How does a nanobody hold a surface where grease and charge sit side by side? Our target, a bacterial PIN domain-containing protein, offers leucines and an isoleucine on its strands and a helix, with aspartates and an arginine in nearby loops. A binder must cover the hydrophobic groups without leaving a buried charge unpaired. Nothing here has been measured: the structures and the effects on binding all come from computation.

Here is the target: MILYLDTSALVKLYAEEAGSGLVRQRVRDSDLIATSLVAYAEARSALARKGRSREISRPALTQCKKEFERDWLRLHRLPIDETLIRKAGQLAEEYALRALDALHLATADLMQITLRDAVTFACFDDALNKAAEARGLALLVRP

And here is the starting nanobody: DVQLQASGGGSVQAGGSLRLSCVASQNLSSNAVLGWYRQVPGSQRERVALIGENFIWYAGSVEGRFTISRDNAKNSIYLQMNNLKPEDSAVYYCRAIDGDEYWGQGTQVTVSS

The two are predicted to dock like this:
């Protein structure tokens, strides 16, 4: 199975919250696990915010960052180019999405087209999941 | 109609090396996605390695031992397989995606312990 993780799904691997068990299960079931290059900055920001809000302790944050860095090099990380950004802009307008949500959608959609294989889209936002389903992506979480 | 011809399989001892080749009958575009897959009888075909214009990917079971490469002048892709293990024994298929999808006929790799 090809699994695309948006940042919300990616972060659940390192910070335990609702849905973490499901994401871990699907990662185990997948041979190719992918995300956008932008997810690095998003995940680091999300983990730092959890530390500032005391959702996780400083030692736990240090451990999460270490695990994230180890795993990041093993993910299939899709680059961002002009064609992809323009597609993301189109999807953001068409589906009323925030910019980075549209970028994740465009990246997963391109990946499905380029590989001629079904891609399962992992995110935890209903609007983004509906847009992904409309693009023909399989969903980790059905809206 | 692109046809893919896979070759380079054979029998080797564990720890040995083989180099698989796959030749396309026509030029493939620079943005084509090429790859190697393998299948053991009774199992599903699994992805081994992929190469595209801006990426290379390996299955975890082969990373560090296998290297995929592409030679556009020869319309060929290669899989260098080092430190082979008995569990690498399979029929290896090359695949090209260049608008349409194309598969090679396969080449057998057998690794004895």

A script chooses replacements and applies them to the best design so far, which we call the template.

## Design 1: Across CDR2

We begin with L50V, F55Q and W57Y, and in the prediction this variant seems to bind far less strongly than the template. The binder's Phe55 originally rests against target His76, and its Trp57 against target Leu32, while its Leu50 only grazes target Leu32 and Leu115. The variant cannot be placed reliably. Lost hydrophobic surface is a plausible cause, but we cannot blame any one replacement.

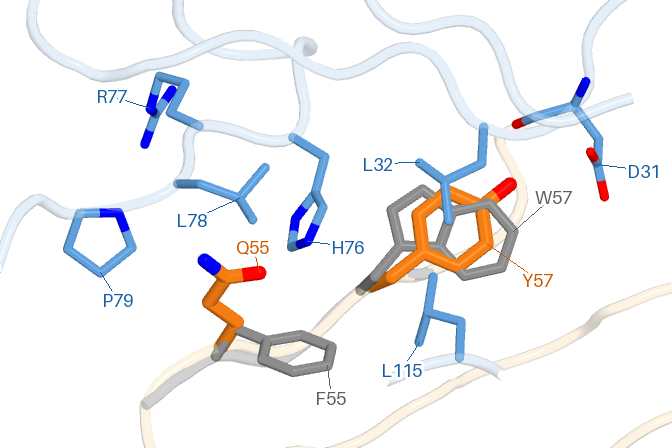
W57Y and F55Q are overlaid on the template's pose, old side chains gray and new ones orange, with target residues including Leu32 and His76 in blue. Throughout, dashed lines are the polar contacts of just the one model drawn; the text counts only contacts that most of the models share.

## Design 2: Position 57

If W57H goes ahead alone, the template is expected to remain much the better binder. The tryptophan lies against target Leu32, whereas histidine leaves no dependable binding arrangement. Its smaller, more polar ring probably covers a leucine less well.

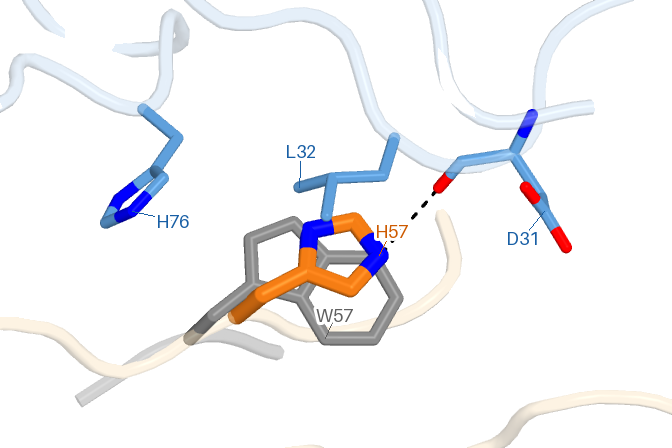
W57H appears beside target Asp31, Leu32 and His76.

## Design 3: A ring and two charges

If F55L, R95Q and D100W are engineered in, the target is predicted to find a far looser partner. In the template's CDR3, Arg95 forms a salt bridge with target Asp117 and hydrogen-bonds to the backbone of target Leu115. Binder Asp100 just brushes target Arg116, and binder Phe55 meets target His76. The new contacts are uncertain, but neutral glutamine cannot form that salt bridge, which may contribute.

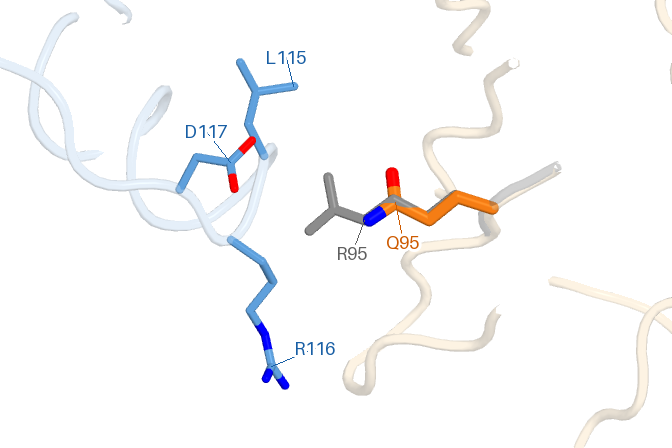
R95Q is superimposed on the template's pose near target Leu115, Arg116 and Asp117.

## Design 4: CDR1 and CDR3

In the presence of V33D, R95K and G99S, computed binding appears greatly diminished. The template's Val33 skims target Thr114 and Leu115, and its Gly99 backbone hydrogen-bonds to target Arg116. No trustworthy complex emerges for the variant. Lysine keeps the positive charge, but may not reach both target Asp117 and the Leu115 backbone as arginine's broad guanidinium does. Aspartate might also be costly so near a leucine.

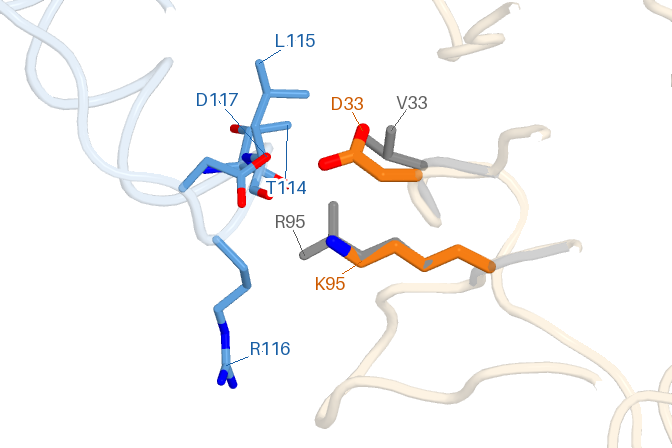
R95K and V33D are overlaid on the template's pose by target Thr114 through Asp117.

## Design 5: Position 30

Our model suggests that S30D leaves recognition of the target about the same. Neither serine nor aspartate makes a lasting target contact from this CDR1 position. The starting nanobody remains our template.

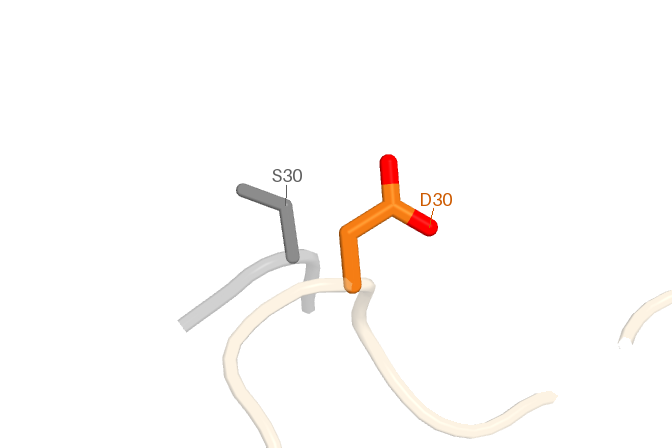
S30D is shown with no target residue near enough to draw.

## Design 6: Within CDR3

Incorporating R95M, I97A and G99L is predicted to reduce affinity sharply. All three sites face the same target stretch: binder Arg95 pairs with Asp117, binder Ile97 leans on Leu115 and Arg116, and binder Gly99 bonds to Arg116. The variant's placement is unresolved. Methionine removes a charge, alanine removes bulk, and leucine restricts the backbone, so each could play a part.

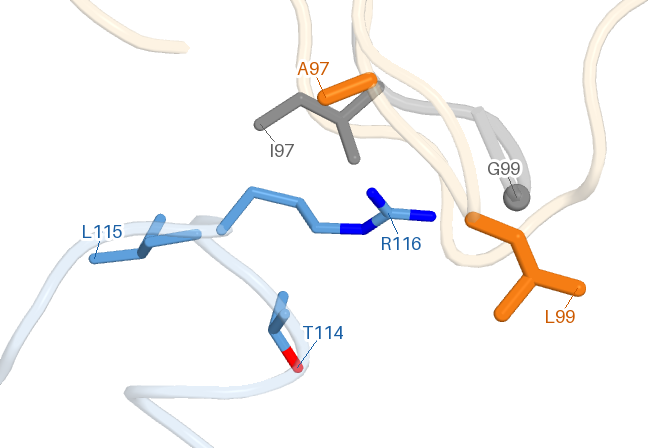
G99L and I97A are laid over the template's pose beside target Thr114, Leu115 and Arg116.

## Design 7: CDR2 and CDR3

The variant with L50F, R95Q and G99A seems, as modelled, to bind much less strongly than the template. A larger ring replaces the binder's Leu50, which lightly touches target Leu32 and Leu115, and its hydrogen-bonding Gly99 gains a methyl group. Without a credible complex to inspect, we can only suspect that removing the charge facing target Asp117 matters again.

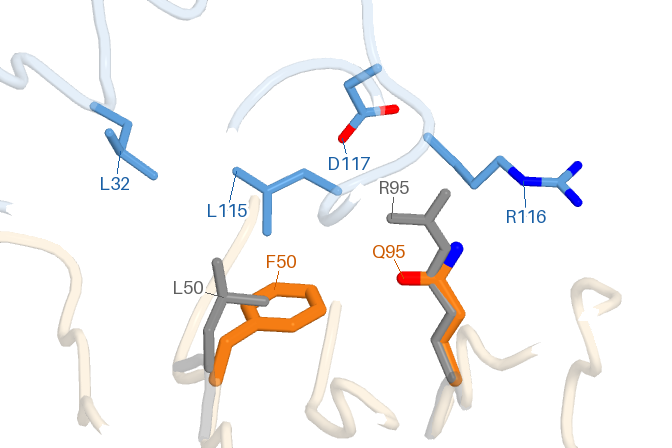
R95Q and L50F are superimposed on the template's pose with target Leu32, Leu115, Arg116 and Asp117.

## Design 8: Position 58

If Y58I goes ahead, the template is expected to be the better binder. This CDR2 tyrosine has no persistent target contact, yet with isoleucine the binding geometry becomes uncertain. The contacts do not explain this; perhaps the ring supports the nanobody's own structure.

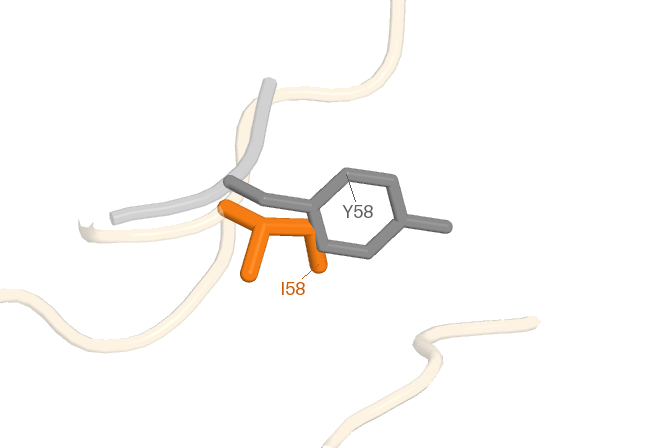
Y58I is drawn without any target residue in range.

## Design 9: Positions 54, 55 and 97

With N54Y, F55I and I97V engineered in, the target is predicted to find a tighter partner. The binder's Asn54 has no regular contact, but tyrosine reaches target Pro79. Its new Ile55 keeps the contact with target His76, so an aromatic ring appears dispensable there. In CDR3, valine retains target Arg116 and gives up target Leu115, which binder Val33 now presses against. The tyrosine's added surface may help, though the replacements are not tested separately. All three enter the template.

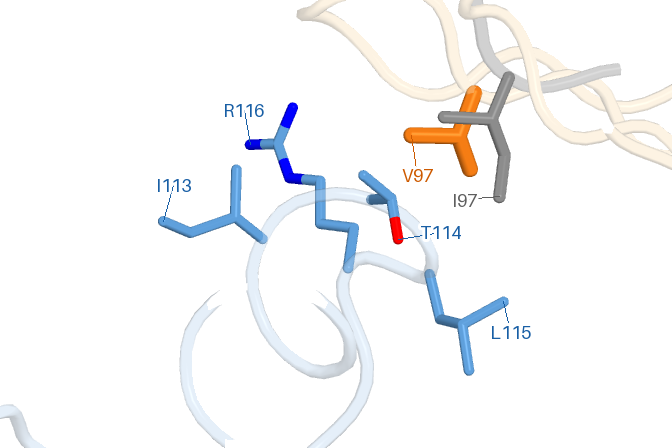
I97V is shown against target Ile113, Thr114, Leu115 and Arg116.

## Design 10: Position 50

In the presence of L50I, modelled binding appears diminished. The CDR2 leucine only grazes target Leu32 and Leu115, whereas isoleucine sits firmly against Leu115. That closer contact does not account for the loss. Branching nearer the backbone might disturb neighbouring residues. The template keeps leucine.

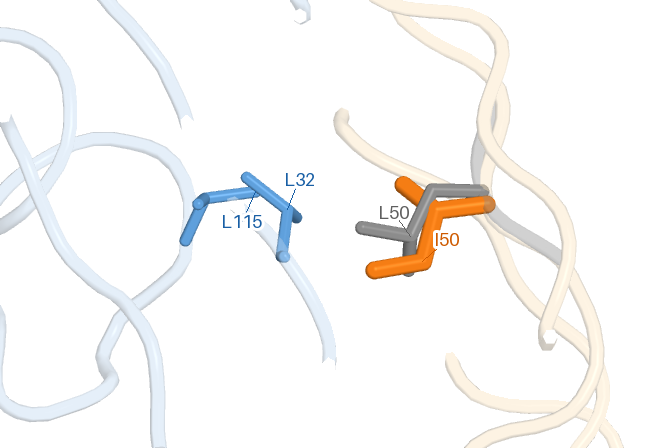
L50I appears with target Leu32 and Leu115.

## Design 11: Two aromatics and a glycine

Our model suggests that Y54F, W57L and G99L together severely hinder recognition. The template's Tyr54 touches target Pro79, its Trp57 covers target Asp31 and Leu32, and its Gly99 bonds to target Arg116. The variant yields no reliable placement. Given design 2, losing tryptophan is a reasonable suspect, and we learn little about the tyrosine hydroxyl.

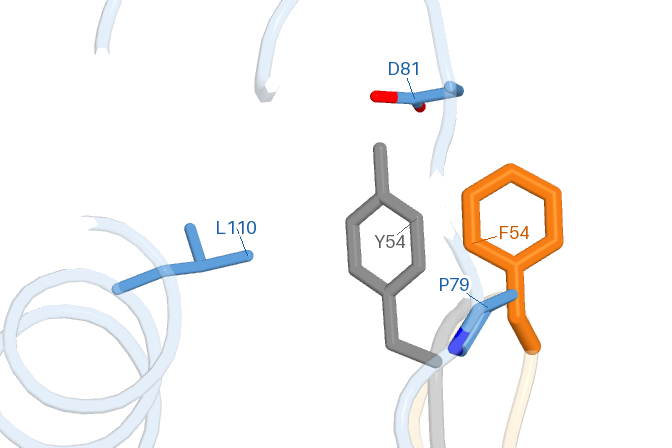
Y54F is overlaid on the template's pose near target Pro79, Asp81 and Leu110.

## Design 12: Position 101

Incorporating E101D is predicted to leave affinity essentially unaltered. The CDR3 glutamate skims target Arg116, while the shorter aspartate settles against it with the same negative charge. Binder Trp57 also gains contact with target His76. These contacts bring no clear benefit, and the template stands.

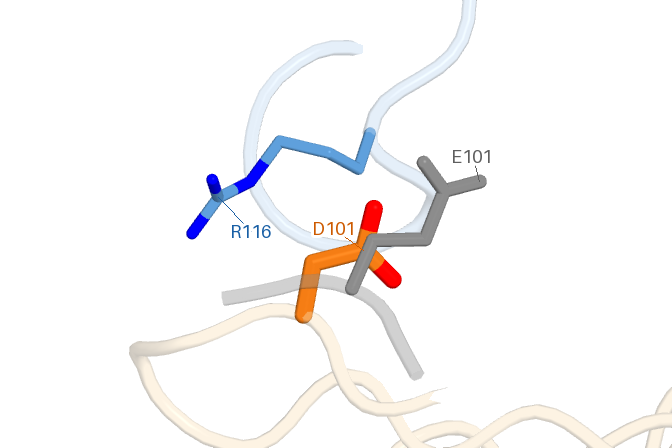
E101D is shown next to target Arg116.

## Design 13: Three hydrophobic replacements

The variant with I55L, R95F and E101M seems, by computation, to bind far more weakly than the template. Beforehand, binder Ile55 meets target His76, binder Glu101 brushes target Arg116, and binder Arg95 engages target Asp117 plus the backbones of Leu115 and Arg116. Afterwards, the interface is undetermined. Phenylalanine offers neither charge nor a hydrogen-bond donor, so it probably suits this polar spot poorly.

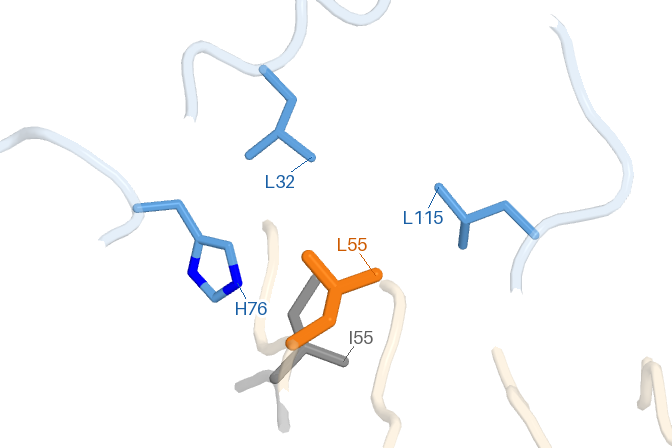
I55L appears among target Leu32, His76 and Leu115.

## Design 14: Charges in CDR3

If R95P, D100N and E101L go ahead, the template is expected to bind far better than the variant. These remove the charges behind the template's salt bridges from its Arg95 to target Asp117 and its Asp100 to target Arg116, along with the glutamate near Arg116. No convincing complex results. Lost charge pairing is a likely cause, and proline may also distort the backbone.

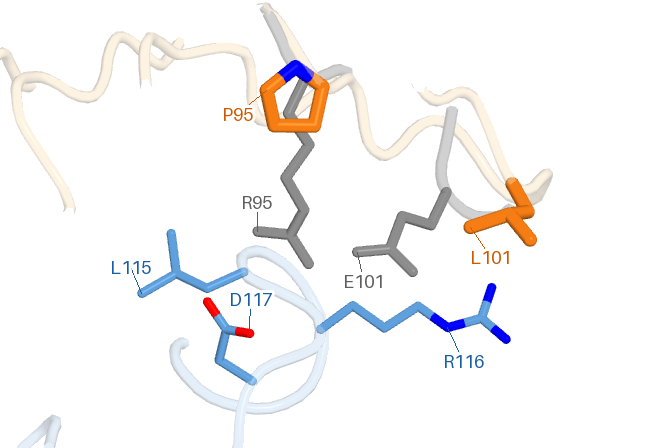
R95P and E101L are laid over the template's pose beside target Leu115, Arg116 and Asp117.

## Design 15: Position 30 again

If S30D is engineered into the current template, the target is predicted to find a tighter partner. As in design 5, neither side chain holds a consistent target contact, so the contacts offer no explanation. An indirect effect that depends on design 9's replacements is possible, as is variation between predictions. Asp30 joins the template.

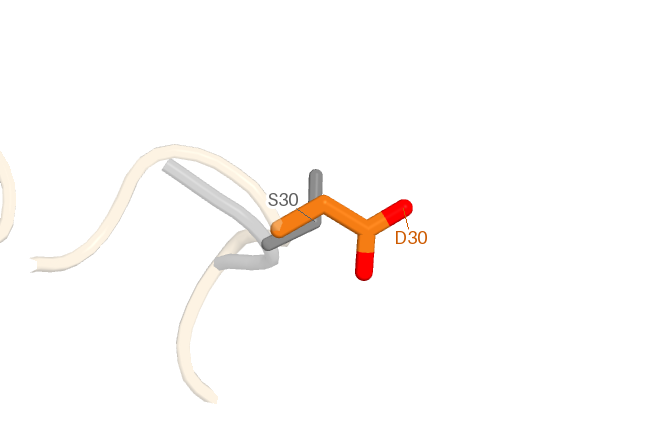
S30D is pictured with no target residue close enough to include.

## Design 16: Position 101 again

In the presence of E101D, computed binding now appears diminished. Aspartate again turns a glancing contact with target Arg116 into a closer one, so this contact cannot explain the difference from design 12. Glutamate stays in the template.

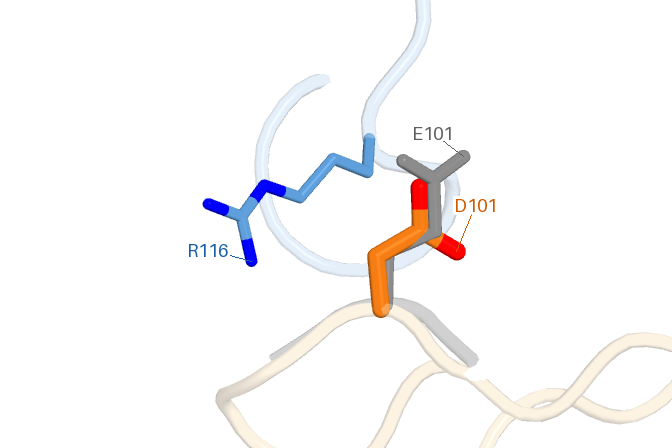
E101D is drawn alongside target Arg116.

## Design 17: One replacement in each CDR

Our model suggests that V33T, I56L and E101D together enhance recognition. The binder's Val33 rests on target Thr114 and Leu115; threonine, similar in shape but carrying a hydroxyl, instead hydrogen-bonds to the Thr114 backbone. Binder position 56 only grazes target His76 before and after, and the new Asp101 again closes on target Arg116. Elsewhere, the binder's Tyr54 gains a backbone hydrogen bond to target His76, and its Ile55 reaches target Leu115. The new hydrogen bonds may contribute, but the credit belongs to the combination, which we carry forward.

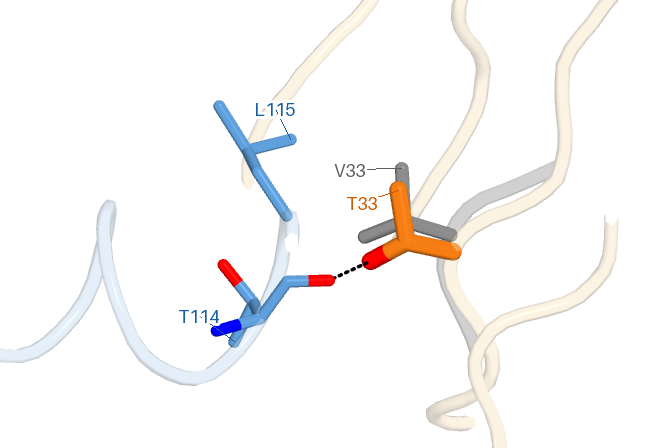
V33T is shown with target Thr114 and Leu115.

## What this target wants

Design 17 is the best overall, with a confidently modelled interface and far better predicted binding than the start. It carries S30D, V33T, N54Y, F55I, I56L, I97V and E101D.

Here is its sequence: DVQLQASGGGSVQAGGSLRLSCVASQNLSDNATLGWYRQVPGSQRERVALIGEYILWYAGSVEGRFTISRDNAKNSIYLQMNNLKPEDSAVYYCRAVDGDDYWGQGTQVTVSS

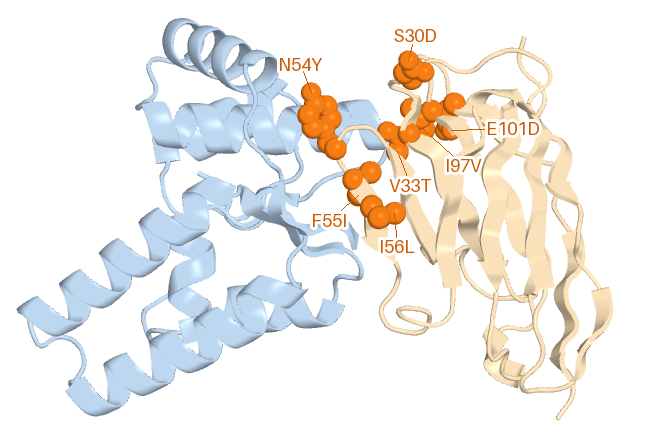
The whole final complex shows the target in pale blue and the binder in pale orange, with side chains changed from the start as orange spheres.

The predictions favor positive charge facing the target's Asp31 and Asp117. The binder's framework Arg47 pairs with both and lies against target Ile2, while its Tyr37 hydrogen-bonds to Asp117; neither position is ever varied. Binder Arg95 ties Asp117 to the adjacent target backbone. Every design replacing it fares far worse, although always alongside other replacements.

In CDR2, they favor a broad tryptophan at 57 over target Leu32 and Asp31, and a hydrophobic residue such as isoleucine at 55 against target His76. Tyrosine suits 54, where it finally bonds to target His76 and Asp81 and touches target Leu110. In CDR1, threonine at 33 offers a hydrogen bond to the target backbone, while CDR3's Val97, Gly99 and Asp101 gather around target Arg116.

The predictions argue against shrinking the binder's Trp57, putting isoleucine at 50 or 58, or combining replacements that remove its Arg95 or Gly99. They favor aspartate at 30 and 101 only in particular backgrounds, so each needs judging with the rest of the sequence in place.